Nanobody substitutions against a Deinococcus polyketide cyclase

The nanobody covers a surface of the Deinococcus polyketide cyclase where strands and their connecting loops lie beside a helical stretch near the C-terminus. Leucine, isoleucine and alanine give this patch a nonpolar middle, and several acidic side chains lie around it. All structures and binding changes described here are computed predictions, not measurements.

Target sequence: MWTYEHQAITTATPDALYRLWTNVTTWPEWNTDLQRADLRGAFTTGSHIDMLSAQGTLTLRLTDVQEHHAFTDEVELDGLHVRTTHRLDALPDGRTRITYRMEITGEHADTRGAEIGPAITGDFPDTVAALIRHAER

Starting nanobody: QLQLVESGGGLVQAGGSLRLSCTASGSVLLMGWFRQGPGKEREFVAVINWFFGSTYYVDSVKGRFTISRDNAKNTLYLQMNSLKSEDTAVYYCAAVDFGPSGHFYWGKGTRVTVSS

A model of the two together, with the target as the first chain:
């Protein structure tokens, strides 16, 4: 298994951040690599999110949704299972901790995950920072 | 179905530079470079997430190699500077396509020889 996580702290509330996540069509407003994002169905387990960039379409499958707290998506890549969990934790001082965590499992995932995982997760710091900037506006 | 066409290999002296190119025939999620030296197994060199632009390198090439993309030409580049004899290998372009289950595709390879 290969894993990676990025954490950041913000003054934005979990509810404000979660609304940005569930408002999928607005993702291009803070994620400039996206031309469009569309949610098929409600923001719940089993639904799909289609993301369009200049390079093509990437579809995420929601596999777990904890309202106002977390969601998980999964993608399969040639025998690997790529699971990403997005999590919000309220802190005692009123701030929020954001965690983006990836887990890659499957055939030879310890080696193959180390080869591709860093590229998939390499934008997590910038993406989280952009989300925070947008939420704190 | 996805085709990868590599170019830019050749003979170069140690300390020199080369630029490899790889053009993909369709949409890609990830693209990268692997290499296989004489008598060695294929090893990872560098990868770029085509969708988000993030990059990752094996430690032995960090600071010397730069992976980049040109979205308009659907082309991946590897700028190789400060080449060492240990960099001698066949360099393979690799890609993962956009699909419900991504597939790995490999180019035919381009030979890089670094002479001392």
């Amino acid at each position: 298994m290969w894993t990676y996580e990025h954490q950041a702290i913000t003054t934005a509330t979990p509810d404000a951040l979660y609304r940005l996540w569930t408002n999928v069509t607005t993702w291009p407003e803070w994620n400039t690599d996206l031309q469009r994002a569309d949610l098929r169905g409600a923001f719940t387990t089993g639904s799909h999110i289609d993301m369009l960039s200049a390079q093509g379409t990437l579809t995420l499958r929601l596999t777990d949704v904890q309202e106002h707290h977390a969601f998980t998506d999964e993608v399969e890549l040639d025998g690997l299972h790529v699971r990403t969990t997005h999590r919000l934790d309220a802190l005692p001082d009123g701030r929020t901790r954001i965690t983006y965590r990836m887990e890659i499992t499957g055939e030879h995932a310890d080696t193959r995950g180390a080869e591709i995982g860093p590229a998939i997760t390499g934008d997590f710091p910038d993406t989280v920072a952009a989300l925070i900037r947008h939420a704190e506006r | 179905q996805l085709q990868l066409v590599e170019s830019g290999g050749g003979l170069v002296q140690a300390g020199g530079s080369l630029r490899l190119s790889c053009t993909a025939s369709g949409s890609v999620l990830l693209m990268g470079w692997f290499r296989q030296g004489p008598g060695k197994e294929r090893e990872f060199v560098a990868v770029i997430n085509w969708f988000f632009g993030s990059t990752y390198y094996v430690d032995s090439v960090k600071g010397r190699f730069t992976i980049s993309r040109d979205n308009a030409k659907n082309t991946l580049y590897l700028q190789m500077n400060s080449l060492k004899s240990e960099d001698t290998a066949v360099y393979y372009c690799a890609a993962v396509d956009f699909g419900p289950s991504g597939h790995f595709y490999w180019g035919k390879g381009t030979r890089v020889t670094v002479s001392s």

Residues are numbered sequentially along each chain, not by an antibody scheme. In the starting model, the binder's first complementarity-determining region (CDR1) places Leu29 against target Leu58, and Leu30 against target Ile116 and Ile120. In CDR2, Asn49 and Ser54 hydrogen-bond to the backbone of target Ala119, while Trp50, Phe51 and Phe52 form an aromatic row across the neighbouring surface. CDR3 pairs its backbone with target Glu76 and Asp78, and framework residues Phe34 and Phe44 rest on target Glu115. This design is the current lead at the outset.

Mutant 1. Trp50Phe and Phe52Ser in CDR2 are combined with Gly102Tyr in CDR3, and the predicted effect is strongly positive. Gly102 offers only backbone hydrogen bonds, to target Glu76 and Asp78. The tyrosine keeps the Asp78 bond, lies against target Leu58, Val75 and Leu77, and hydrogen-bonds to the backbone of target Thr59. Phe50 has less contact with target Gln55 than the tryptophan, and Ser52 retains target Asp123 but gives up Asp33. Covering nonpolar strand residues with a ring is a plausible source of the gain, although this mutant cannot separate the three substitutions. All three carry forward in the current lead.

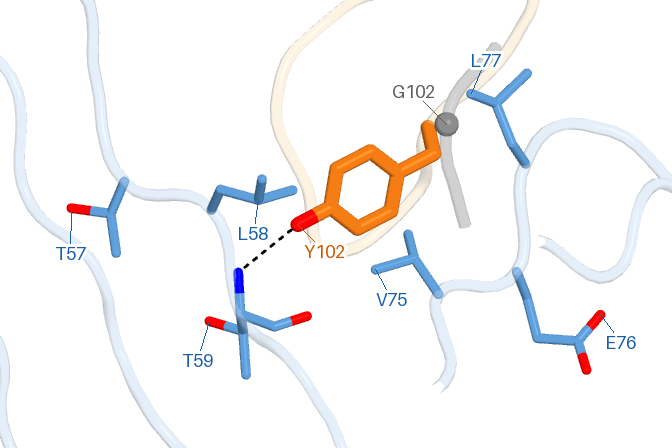
Gly102Tyr beside target Leu58, Thr59, Val75 and Leu77, with the old side chain in gray, the new one in orange and target residues in blue. Throughout, dashed lines are the polar contacts of just the one model drawn; only those that persist from model to model count as bonds in the text.

Mutant 2. Ser54Arg, in CDR2, is predicted to be damaging. Serine fits against Ala119 and Gly122 of the target helix, whereas arginine leaves both and reaches target Asp126. Elsewhere, binder Arg42 gains a salt bridge to target Glu115, but binder Leu30 and Phe44 lose target Ile116 and Glu115, respectively. The helix probably passes too close for a long side chain to sit where serine does. The current lead keeps Ser54.

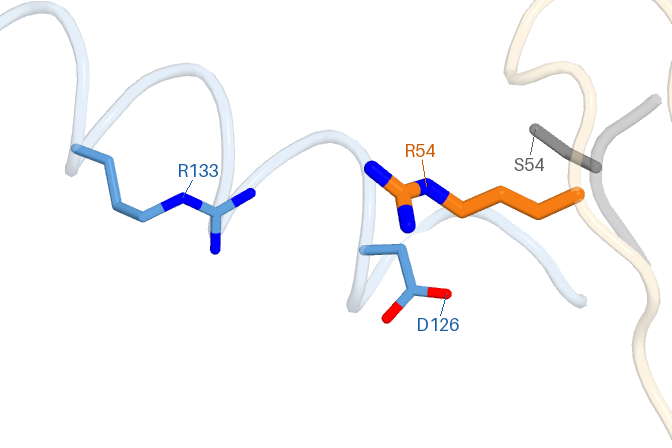
Ser54Arg with target Asp126 and Arg133, the old binder superimposed on the new pose.

Mutant 3. Phe50Trp, Phe98Leu and Tyr102Gly together have a large negative predicted effect. Either ring at position 50 only grazes target Gln55. In CDR3, Leu98 touches target Leu58 in place of the stretch from Gln55 to Thr57, and Gly102 retains just the backbone bond to target Asp78. Removing two rings from the target's strands likely explains the decline, and the set is dropped.

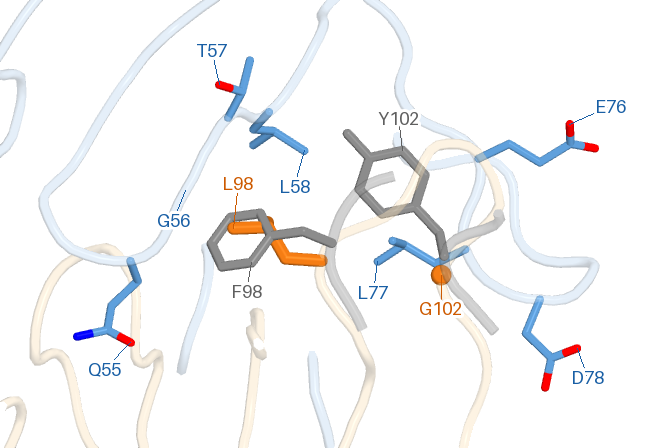
Tyr102Gly and Phe98Leu with target Gln55 to Leu58 and Glu76 to Asp78.

Mutant 4. Phe51His, in CDR2, is predicted to be severely damaging. In the current lead, the phenyl ring sits against target Asp33, Leu34 and Ser53. With histidine, the nanobody cannot be placed reliably, so no new contacts can be described. A smaller, more polar ring may be a poor partner for target Leu34. Phe51 stays.

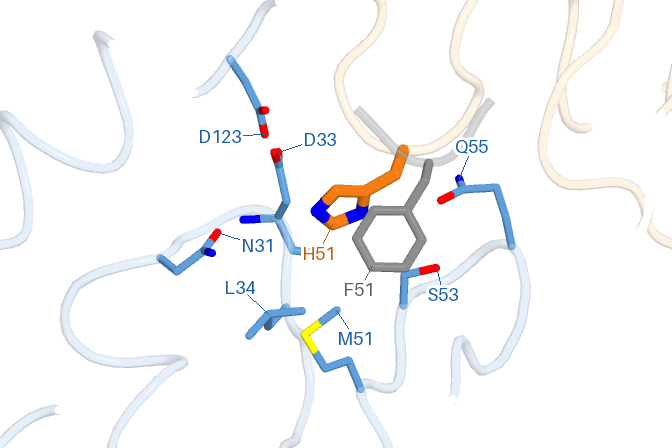
Phe51His near target Asp33, Leu34 and Ser53, the mutant superimposed on the earlier design's pose.

Mutant 5. For Phe98Ala, the predicted effect is negative. The CDR3 phenylalanine spans target Gln55, Gly56 and Thr57, where a loop runs into a strand, while alanine scarcely reaches Thr57. Glycine leaves the target backbone exposed here, and a flat ring presumably covers it in a way a methyl group cannot. The current lead is unchanged.

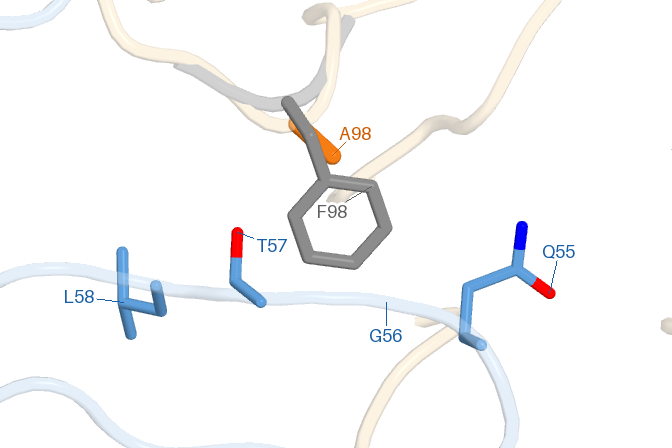
Phe98Ala beside target Gln55, Gly56, Thr57 and Leu58.

Mutant 6. Leu29Tyr, in CDR1, is predicted to be advantageous. Leu29 makes only glancing contact with target Leu58 in the current lead. Tyrosine settles against that residue, and binder Phe51 gains contact with it too. The larger side chain appears to close a gap, helping to surround this strand leucine with aromatic rings. This mutant becomes the current lead.

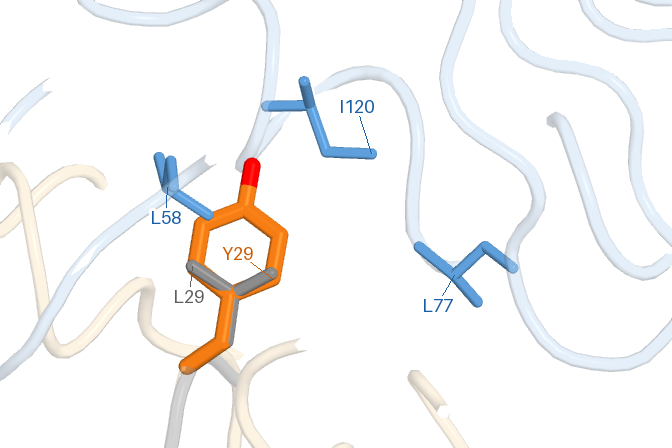
Leu29Tyr with target Leu58, Leu77 and Ile120.

Mutant 7. Ser27Gly and Tyr29Lys in CDR1, with Tyr56Thr at the end of CDR2, give a strongly negative predicted effect. In the current lead, Ser27 hydrogen-bonds to the backbone of target Gln55, Tyr29 covers target Leu58, and Tyr56 lies on target Pro118. The mutant has no dependable modelled position. Disturbing three separate contacts may be too much, but their shares are unknown. None of the substitutions is kept.

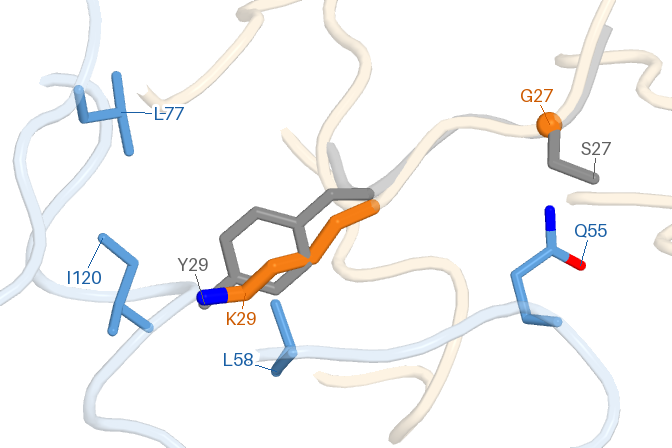
Tyr29Lys and Ser27Gly near target Gln55, Leu58, Leu77 and Ile120, the mutant superimposed on the earlier design's pose.

Mutant 8. The combination of Phe51Met, Phe98Pro and Tyr102Gly is predicted to be highly damaging. Met51 holds target Ser53 and Leu58 but loses Asp33 and Leu34. Pro98 touches only target Thr57, and Gly102 makes only backbone bonds, to target Glu76 and Asp78. All three positions still reach the target, so the likely cost is the surface their rings no longer cover. The current lead stands.

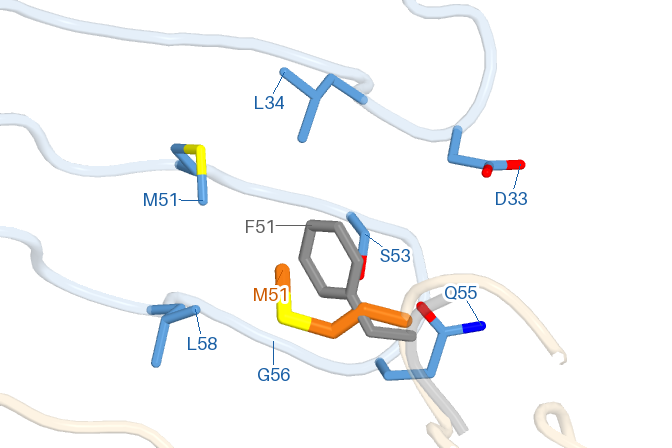
Phe51Met with target Asp33, Leu34, Ser53 and Leu58.

Mutant 9. Phe104Leu, late in CDR3, is predicted to be tolerated, with essentially no change. Phenylalanine contacts target Leu77, Asp78 and Ile116. Leucine keeps only Asp78, adding a hydrogen bond to it from the binder backbone. Either the ring's other contacts matter little or the new bond offsets their loss. With no clear gain, the current lead retains Phe104.

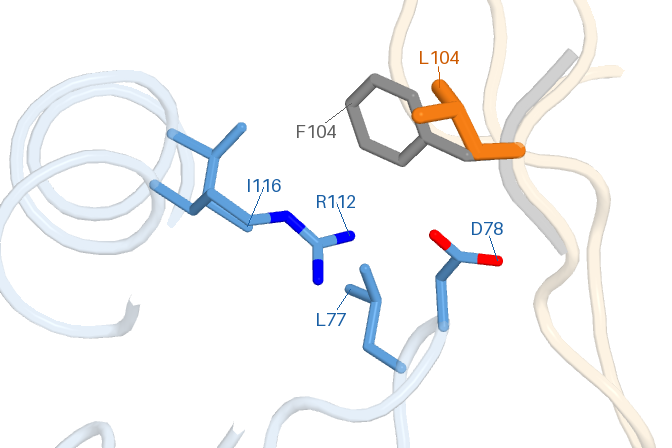
Phe104Leu among target Leu77, Asp78, Arg112 and Ile116.

Mutant 10. With Tyr29Val, Ser54Gln and Tyr56Ile, the predicted effect is negative and large. The original residues touch target Leu58 on the strand and Pro118, Ala119 and Gly122 on the helix. The mutant's placement is too uncertain to assign contacts. Shorter, branched side chains may fail to replace the tyrosines, and glutamine may crowd the helix, but neither idea is tested alone. The set is discarded.

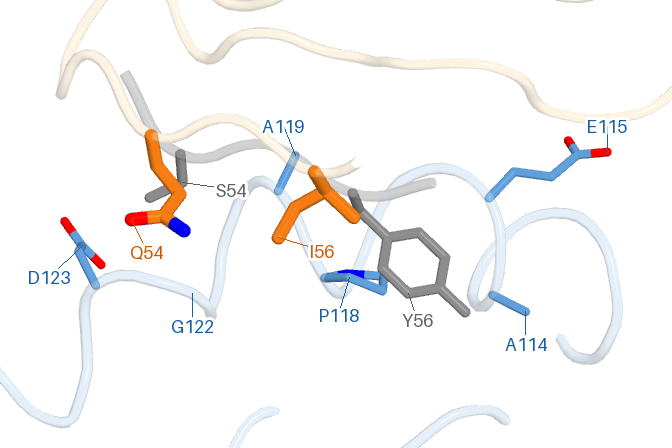
Ser54Gln and Tyr56Ile with target Glu115, Pro118, Ala119 and Gly122.

Mutant 11. Ser54Pro, Phe98Gln and Tyr102Val are jointly predicted to be very damaging. Pro54 preserves the contacts with target Ala119 and Gly122. Gln98 touches target Thr57 and hydrogen-bonds to its backbone, but leaves Gln55, Gly56 and Leu58. Val102 touches target Leu77 and pairs with the Glu76 backbone, without reaching Leu58, Thr59 or Val75. Binder Ser27 and Asn71 also lose their hydrogen bonds to target Gln55. Extra packing by binder Tyr29 and Phe51 apparently does not compensate, and the current lead remains.

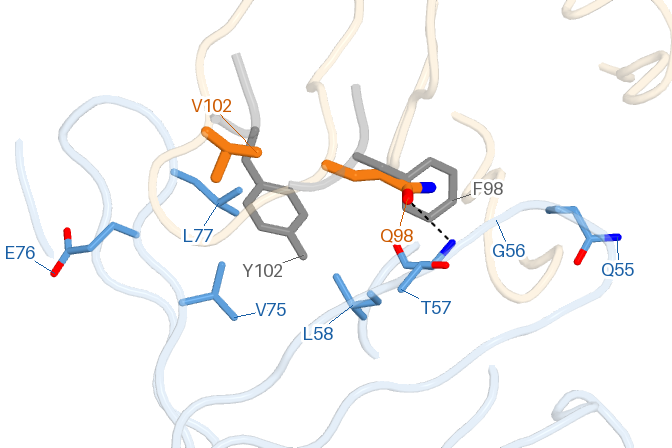
Tyr102Val and Phe98Gln with target Gln55 to Leu58 and Val75 to Leu77.

Mutant 12. Tyr102Gly on its own has a negative predicted effect. Glycine pairs with the backbone of target Glu76 and Asp78, but the packing against target Leu58, Val75 and Leu77 disappears along with the Thr59 bond. Binder Val96 also loses target Leu77. This reversal isolates a contribution from the tyrosine, which is retained. The decline is smaller than in mutants 3 and 8, suggesting that their other substitutions add costs of their own.

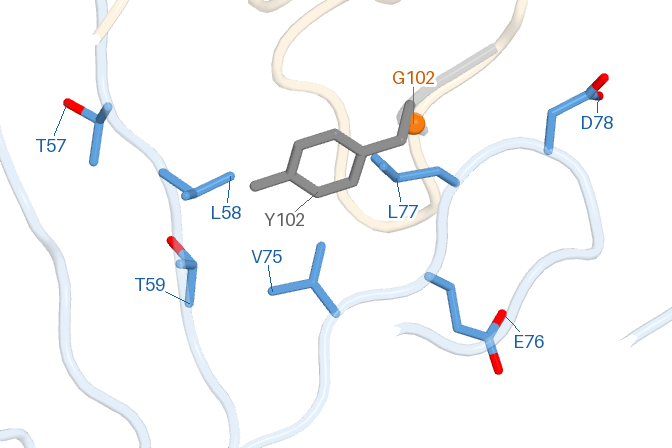
Tyr102Gly beside target Leu58, Thr59 and Val75 to Asp78.

Mutant 13. The predicted effect of Ser27Gly, Tyr29Asp and Ser52Asn is strongly negative. These positions contact target Gln55, Leu58 and Asp123, respectively, in the current lead, and no trustworthy arrangement emerges for the mutant. A carboxylate next to a leucine would be expected to be unfavourable, though the other two substitutions may also contribute. None carries forward.

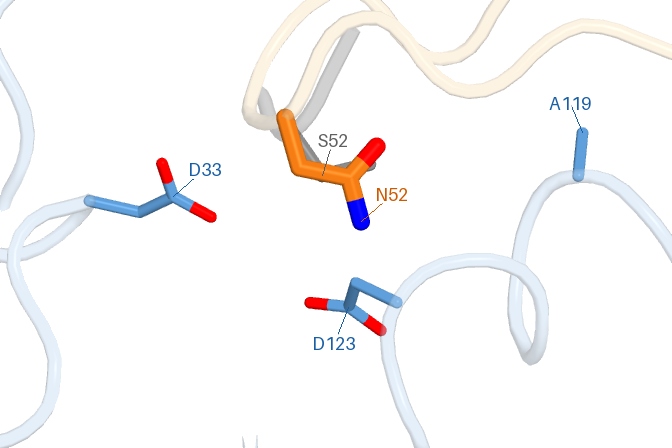
Ser52Asn near target Asp33, Ala119 and Asp123, the mutant superimposed on the earlier design's pose.

Mutant 14. Tyr102Arg is predicted to be damaging. Arginine keeps contact with target Leu77 and the backbone bond to Asp78, and binder Ser101 adds another backbone bond to that aspartate. Position 102 loses target Leu58, Thr59 and Val75, however, and forms no salt bridge with the nearby acids. The site seems to reward nonpolar coverage more than positive charge, so Tyr102 stays.

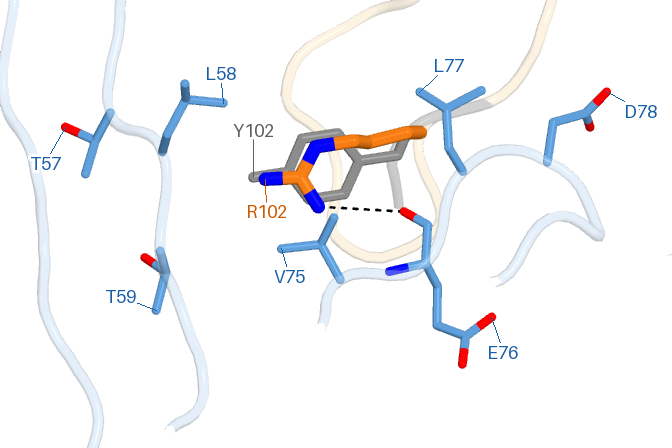
Tyr102Arg with target Leu58, Thr59 and Val75 to Asp78.

Mutant 15. For Tyr102Lys, the predicted effect is also negative. Lysine touches target Leu77 and bonds to Glu76 and Asp78 only backbone to backbone, leaving the tyrosine's other partners behind. Binder Asn71 loses its bond to target Gln55, and binder Val96 loses target Leu77. As with arginine, a flexible charged chain appears unable to stand in for the ring and its hydroxyl. The current lead is unchanged.

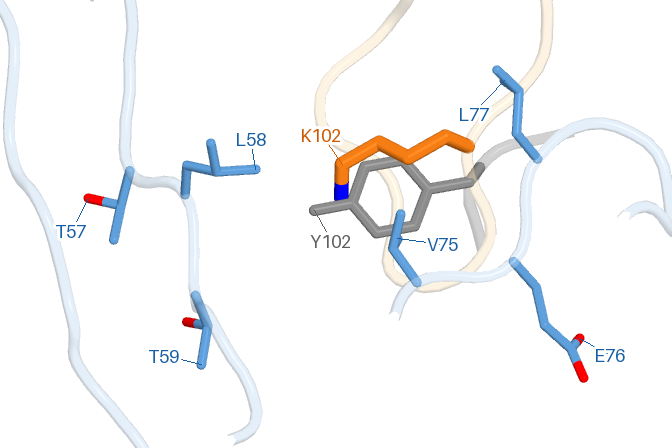
Tyr102Lys with target Leu58, Thr59, Val75, Glu76 and Leu77.

Mutant 16. Asn49Met, at the start of CDR2, is predicted to be severely damaging. Asparagine rests on target Ala119 and hydrogen-bonds to its backbone. Methionine instead contacts target Ile120, Gly122 and Asp123, and the nanobody shifts. Binder Phe44 moves from target Glu115 to Pro118 and Ala119, binder Arg42 gains a salt bridge to Glu115, and binder Leu30 and Ser52 lose target Ile116 and Asp123, respectively. The short amide probably helps fix the nanobody's position along the helix. Asn49 is kept.

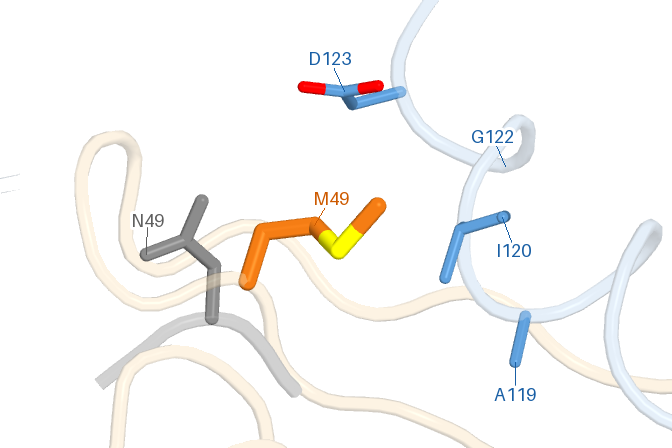
Asn49Met with target Ala119, Ile120, Gly122 and Asp123, the old binder superimposed on the new pose.

Mutant 17. Ser54Gly has a negative predicted effect. Serine's contacts with target Ala119 and Gly122 shrink to a faint touch on Ala119, and binder Ser52 loses target Asp123. Taken with Ser54Arg, this suggests a shallow space that suits a small side chain, although glycine may also loosen the loop. The substitution is not adopted.

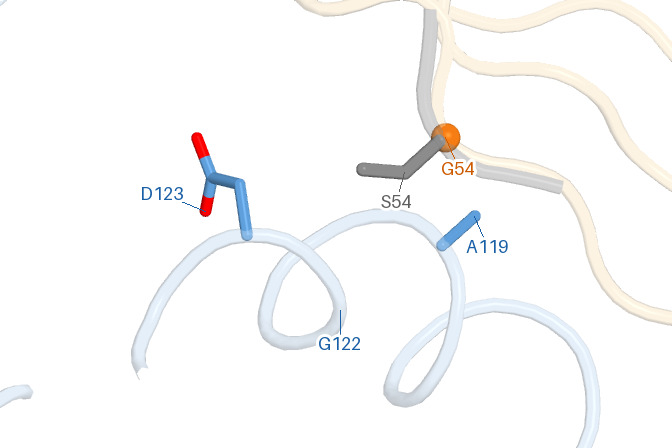
Ser54Gly beside target Ala119, Gly122 and Asp123.

The best design overall is mutant 6, which carries Leu29Tyr, Trp50Phe, Phe52Ser and Gly102Tyr. Its predicted binding is far better than that of the starting nanobody, and its interface is modelled with confidence.

Final nanobody: QLQLVESGGGLVQAGGSLRLSCTASGSVYLMGWFRQGPGKEREFVAVINFFSGSTYYVDSVKGRFTISRDNAKNTLYLQMNSLKSEDTAVYYCAAVDFGPSYHFYWGKGTRVTVSS

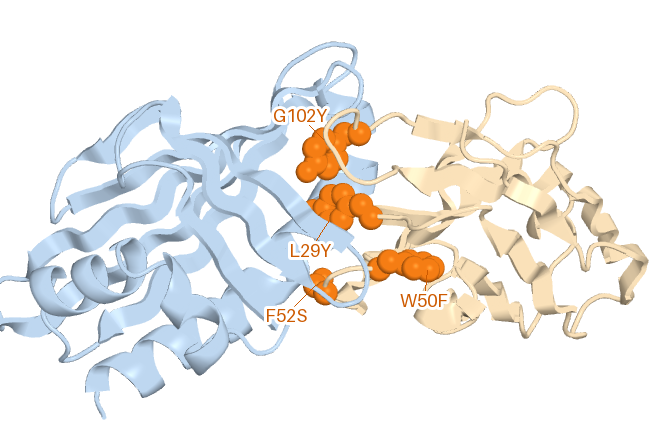
The whole final complex, with the target in pale blue, the binder in pale orange and side chains that differ from the start as orange spheres.

Against this target, the predictions favour aromatic coverage of the strand surface around target Leu58, supplied by binder positions 29, 51, 98 and 102. Single substitutions support each: tyrosine over leucine at 29, phenylalanine over histidine at 51, phenylalanine over alanine at 98, and tyrosine over glycine, arginine or lysine at 102. Binder Tyr102 combines packing on target Leu58, Val75 and Leu77 with hydrogen bonds to the target backbone. Binder position 104 is more permissive, accepting leucine as well as phenylalanine.

Along the target helix, the predictions favour compact polar residues on the binder: asparagine at 49 to bond with the backbone of target Ala119, and serine at 54 to fit against target Ala119 and Gly122. They disfavour stripping the rings from around target Leu58, replacing the amide at 49 with methionine, and making position 54 either long or empty. Despite the target's nearby acidic residues, positive charge at binder position 54 or 102 is predicted to weaken binding.